The target was a peptidase C39-like domain-containing protein from the Bacteroidota/Chlorobiota group.

Target sequence: MKKYPLFALLLFLSCSTEPAEVLPPSSELDIPLLTQSIPSRSWATCGRMIYLYRDTSFTMSECELMSAVRYMQIDCCAQPDSCDTTYTTIGIAAGLSAAVNRAYMQFFGTPPLEQMHEYFHEYHVPILVLTKGSPHESAGHFVVVRGLRFVDEKYNPVMLVNDPLGYFSSEMRYREFQDVCVSAAFLM

Starting minibinder sequence: MRMELEGNILRIYRDDEDKPYAEVFLPVGEDDLDEDDPDSEVVTDLPGMRVIIKKGSFLVEFP

All structures and binding effects described here were computed rather than measured, and they may be mistaken.

The first variant carried P63H, at the binder's C-terminus, where the proline only grazed the target's helical residue Y123. By the model, it was less likely to bind than the starting design, which remained the incumbent. The histidine made the same marginal contact, while binder F25 lost touch with target Q106. These small differences did not clearly explain the decline.

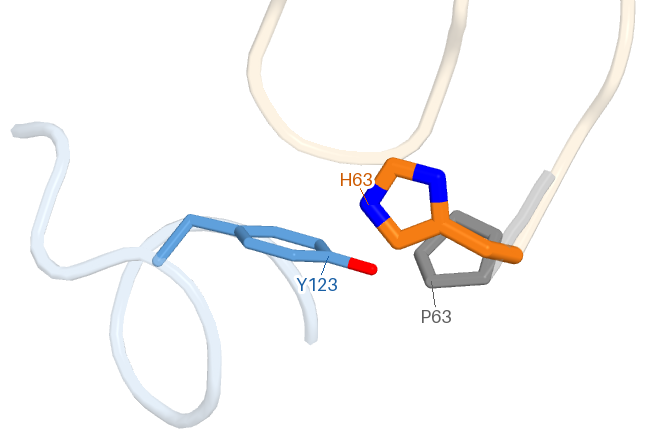
P63H beside target Y123, with the old side chain in gray, the new one in orange and the target in blue. Only one of the repeated predictions is pictured each time, with dashes for its possible hydrogen bonds; a bond that most other predictions lack is treated as absent in the text.

V24L altered the binder's third strand, where the valine rested against M105 on a strand of the target. The model judged this variant more likely to bind, and it became the incumbent. The binder settled into a different position, with L24 touching both M105 and M188 of the target and binder I12 also reaching M105. Leucine's extra carbon probably let it fill the hydrophobic space between the methionines more completely.

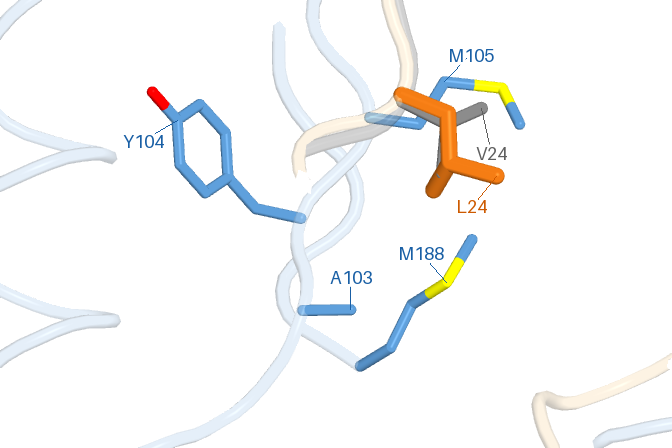
V24L with target A103, Y104, M105 and M188.

L24D placed an aspartate where leucine had bridged those methionines. Binding became far less likely in the model, and the leucine stayed. D24 found no lasting partner, the binder moved, and its I12, P27 and L46 lost their contacts with target M105, A103 and M188, respectively. Burying a carboxylate against nonpolar side chains strips away its water without supplying hydrogen bonds, which probably made this patch inhospitable.

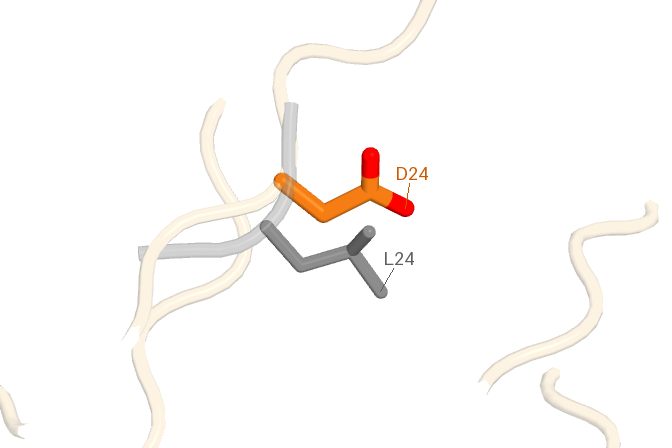
L24D, with the old binder laid onto the new pose and no target residue near enough to draw.

A22Q/F25T changed the third strand on either side of L24. Binder A22 had touched target M105 and F107, while F25 lay against Y104 and Q106 and formed a backbone hydrogen bond with Y104. The pair was much less likely to bind, by the model, and was discarded. In the rearranged complex neither new residue held a steady contact, and binder I12 and Y21 lost contacts too. The pairing of binder and target strands appeared to have come apart, though neither edit could be blamed individually.

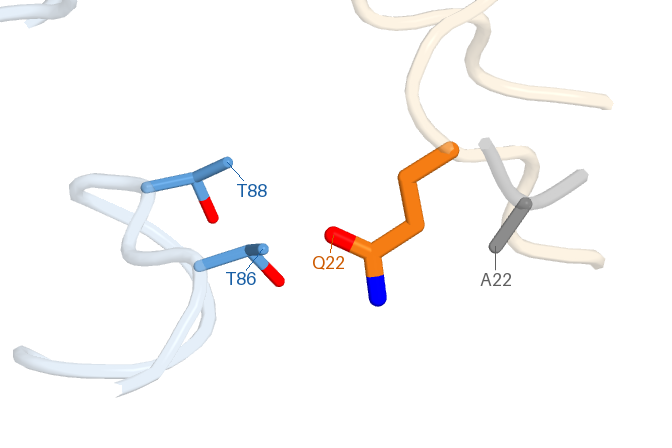
A22Q near target T86 and T88, with the old binder laid onto the new pose.

P47M replaced a binder loop proline that nestled among target Y123, V125 and M188 and made a backbone hydrogen bond to Y119. The predicted chance of binding fell sharply, so proline was retained. Methionine touched all of these residues, but the backbone bond switched to Y123, and binder I12 and P27 lost contacts elsewhere. Proline's ring restricts the backbone, and it may have held the loop in a shape that a flexible side chain could not maintain.

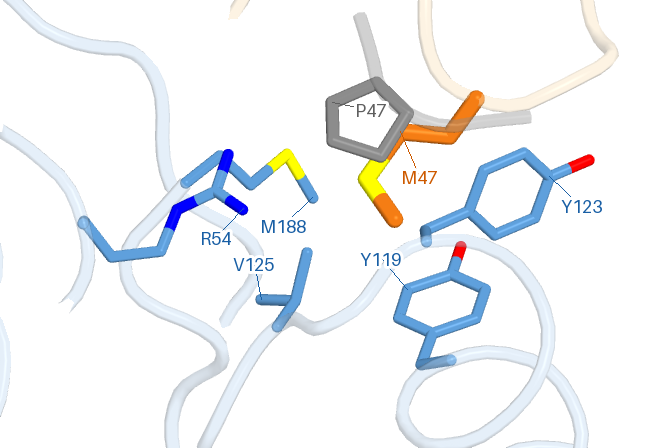
P47M among target R54, Y119, Y123, V125 and M188.

G48I added a side chain at the neighboring loop position, where glycine had only brushed target Y123. The model found the variant about as likely to bind as the incumbent, which was kept. Isoleucine reached target Y119, Y123 and M188, and as the binder shifted, its P27 and P63 gained contacts. However, binder Y21 left target P112, E23 lost its side-chain hydrogen bond to Q106, and L24 left M188. The gains and losses plausibly canceled.

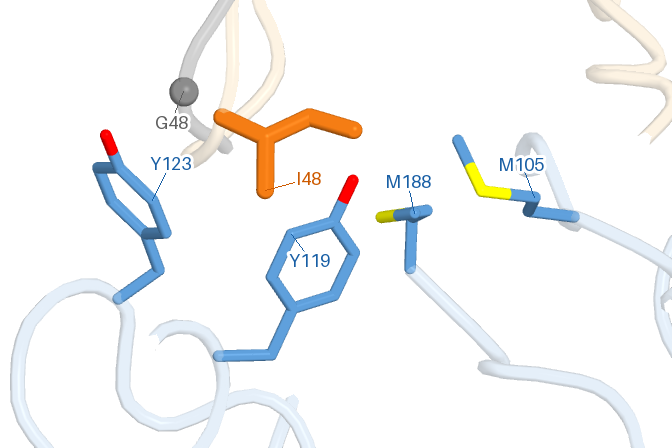
G48I with target M105, Y119, Y123 and M188.

Y21N/L46F exchanged a third-strand tyrosine that contacted target F107 and P112, along with a fourth-strand leucine that contacted target M188. This variant was far less likely to bind, according to the model, and was dropped. The binder could not be placed reliably, so no new contacts could be read. Phenylalanine might have crowded M188, or asparagine might have suited its nonpolar surroundings poorly, but the effects could not be separated.

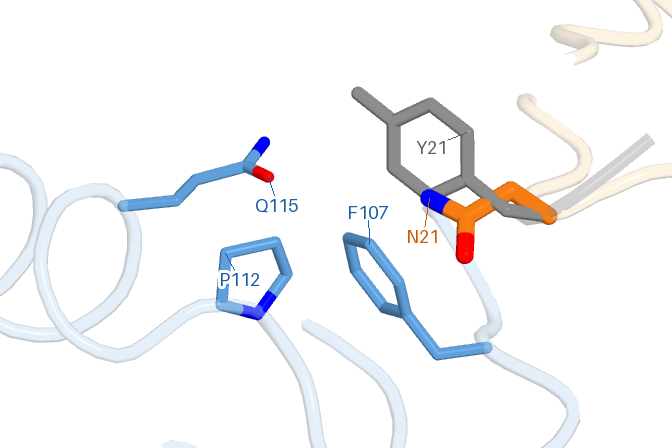
The Y21N edit with target F107, P112 and Q115.

Y21P changed only the tyrosine lying against target F107 and P112. The modelled likelihood of binding was essentially unchanged, and the incumbent stood. P21 had no persistent contact, but the binder repositioned so that its P20 met target F108 and its P27 met N101, while E23 and L24 drew away from F108 and M188. The tyrosine thus seemed dispensable when other contacts could compensate.

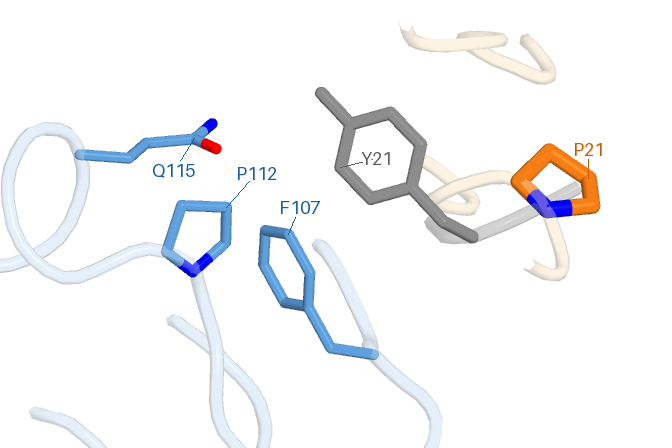
Y21P with target F107, P112 and Q115.

F25V/P63H combined a smaller strand residue with the terminal histidine tried earlier. Binder F25 had lain against target Y104 and Q106, with a backbone bond to Y104, and P63 had skimmed Y123. Together the edits made binding more likely in the model, and both entered the incumbent. V25 kept the bond and contact with Y104 but not the contact with Q106. H63 formed a backbone hydrogen bond to Y123, and binder P27 gained target N101. Valine favors strand conformations, which may have helped, and P63H had been unfavorable alone. Still, F25V was never tested alone, so the credit belonged to the pair.

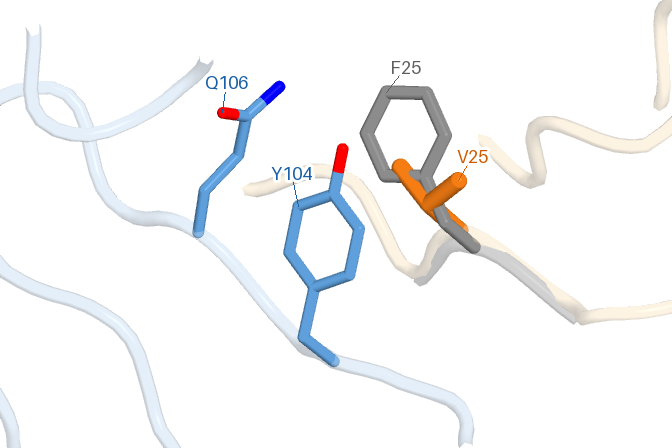
The F25V edit with target Y104 and Q106.

L24F/P47I altered the binder leucine between target M105 and M188 and the proline against Y123, V125 and M188. The model rated the result much less likely to bind, and neither edit was kept. No dependable arrangement of the complex emerged. Although both replacements were hydrophobic, their larger shapes may have fitted poorly around M188. Either or both could have been responsible.

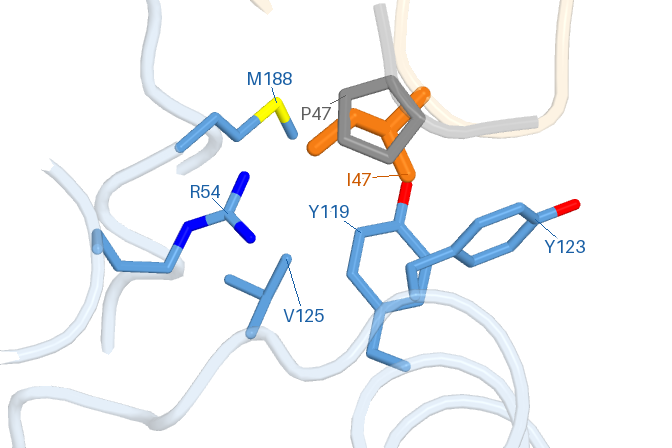
The P47I edit among target R54, Y119, Y123, V125 and M188.

P27V lay in the loop after the binder's third strand, where proline touched target loop residues N101, R102 and A103. By the model, this variant was more likely to bind, and it took over as the incumbent. Valine kept N101 and R102 but not A103, while at the strand's other end binder Y21 gained a backbone hydrogen bond with target F108. Releasing proline's constraint may have let the strand align with the target over a greater length.

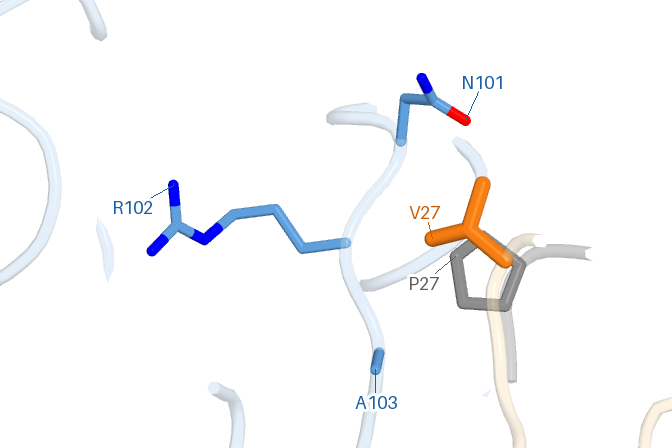
P27V with target N101, R102 and A103.

V27K put a lysine in place of the valine touching target N101 and R102. Predicted binding became less likely, and valine remained. Lysine touched the same residues, so the contacts alone offered no explanation. Its positive charge near R102, or the cost of ordering a long side chain, may have counted against it.

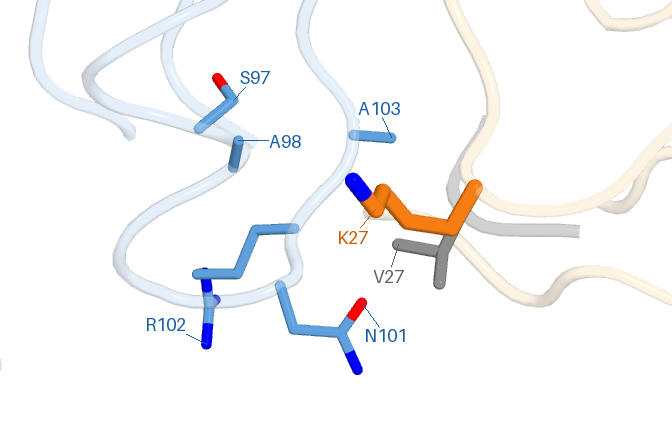
V27K with target S97, A98, N101, R102 and A103.

V25E introduced a charge where the binder's valine rested against target Y104 and paired with its backbone. The variant was less likely to bind, by the model, and was set aside. Glutamate preserved both interactions and even added a hydrogen bond to Y104. That bond perhaps failed to repay the partial loss of water around the carboxylate and glutamate's weaker preference for strands.

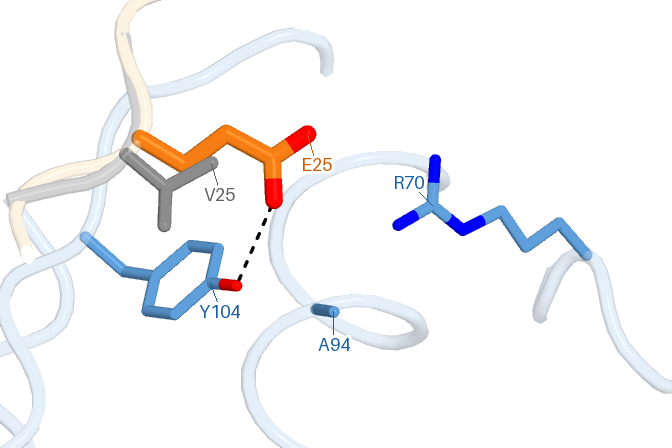
V25E with target R70, A94 and Y104.

E23L replaced a third-strand glutamate that touched target F108 and hydrogen-bonded to Q106 through both backbone and side chain. The model saw no appreciable change in the likelihood of binding, so E23 stayed. Leucine kept the backbone bond and the F108 contact, giving up only the side-chain bond. That polar interaction apparently mattered little, or was offset by a more hydrophobic contact with F108.

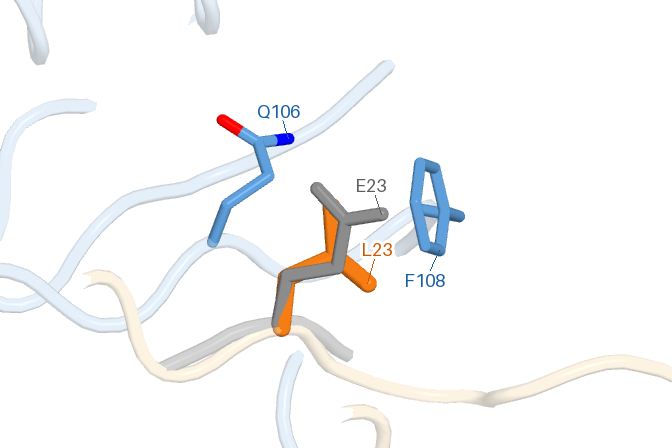
E23L with target Q106 and F108.

P47T returned to the binder proline that lay against target Y123, V125 and M188 and bonded through its backbone to Y119. With threonine there, the model considered binding far less likely, and the incumbent held. T47 gained a hydrogen bond to target R54 and still touched Y123 and V125, but lost Y119 and M188. As with methionine, the result suggested that new contacts could not replace proline's fit and rigidity.

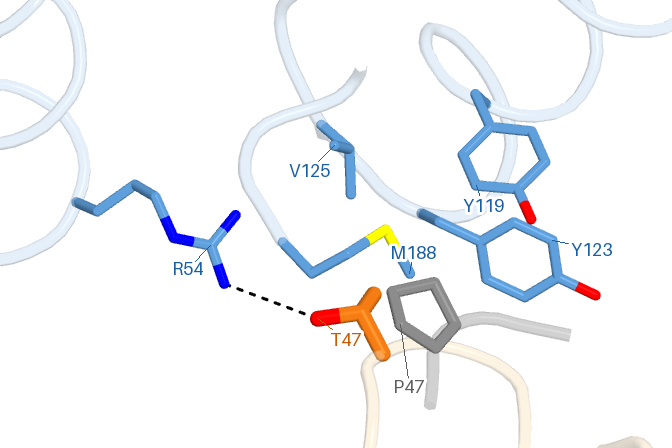
P47T among target R54, Y119, Y123, V125 and M188.

G48W substituted tryptophan for the binder glycine at the fringe of target Y123. This variant was much less likely to bind in the model and was not adopted. W48 contacted target Y119, Y123 and M188 and hydrogen-bonded to Y119, but binder P47 lost V125 and M188. Isoleucine had been tolerated here, so the larger indole ring probably pried the proline out of its seat.

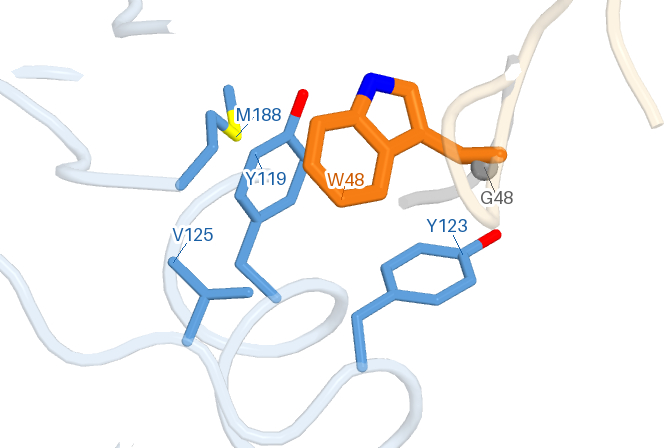
G48W with target Y119, Y123, V125 and M188.

E23P/P47G changed the binder glutamate that bonded to target Q106 and touched F108, together with the proline that bonded to Y119 and touched Y123, V125 and M188. The computed chance of binding dropped steeply, and both edits were rejected. The model gave no trustworthy placement for the binder. Proline lacks the backbone NH used in strand pairing, and glycine offers neither a side chain nor rigidity, so either edit could have done the damage.

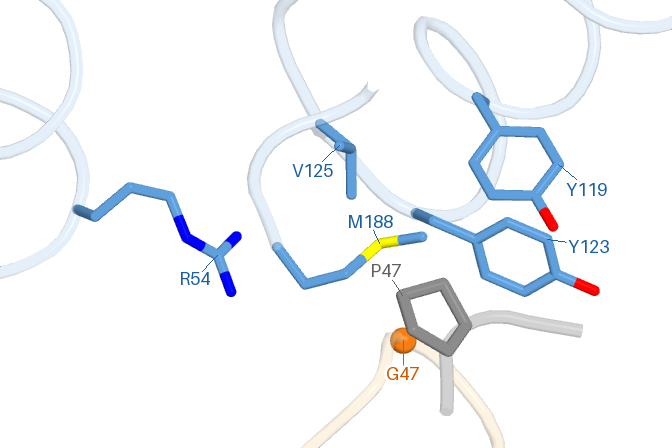
The P47G edit among target R54, Y119, Y123, V125 and M188.

A22H enlarged the third-strand alanine facing target F107. By the model, binding was far less likely, and alanine was kept. Histidine touched target M105 as well as F107, but binder Y21 lost its F107 contact and its backbone bond with F108. The ring probably wedged that end of the strand away from the target. A need for a small residue here would also fit the earlier result with A22Q/F25T.

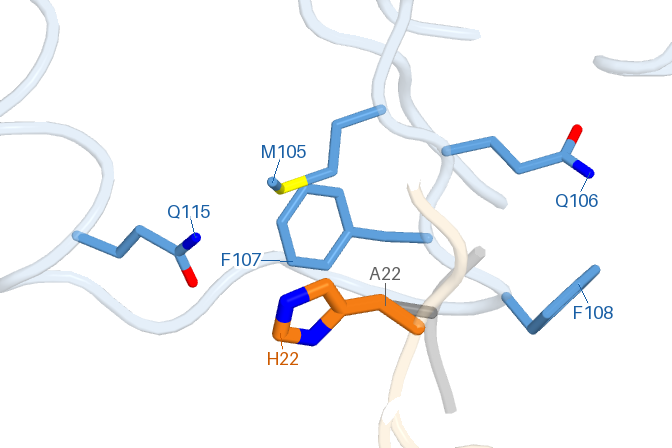
A22H with target M105, Q106, F107, F108 and Q115.

The best design overall carried V24L/F25V/P27V/P63H. It had a confidently predicted interface and was far more likely to bind than the starting design, by the model.

Final sequence: MRMELEGNILRIYRDDEDKPYAELVLVVGEDDLDEDDPDSEVVTDLPGMRVIIKKGSFLVEFH

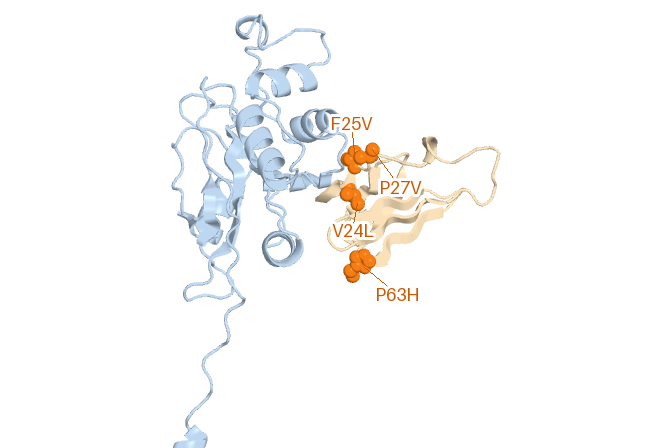
The final complex, with the target in pale blue, the binder in pale orange and side chains differing from the start as orange spheres.

Against this target, the predictions favored a binder strand paired with the backbone of target Y104, Q106 and F108 through binder positions 25, 23 and 21. Along that strand they favored a small alanine at 22 against target F107, leucine at 24 between M105 and M188, and valine over glutamate at 25 against Y104. Just beyond it, valine at 27 suited target N101 and R102 better than proline or lysine did. The side chains at 21 and 23 appeared more forgiving. A second anchor came from binder L46 against target M188 and especially P47, seated among Y123, V125 and M188 with its backbone bonded to Y119. Histidine at 63 helped only as part of a pair.

The predictions disfavored charge at binder positions 24, 25 and 27, a bulky ring at 22 or 48, and every variant that replaced P47. Extra contacts and hydrogen bonds brought no modelled benefit when they came at the expense of the strand pairing or the proline's fit.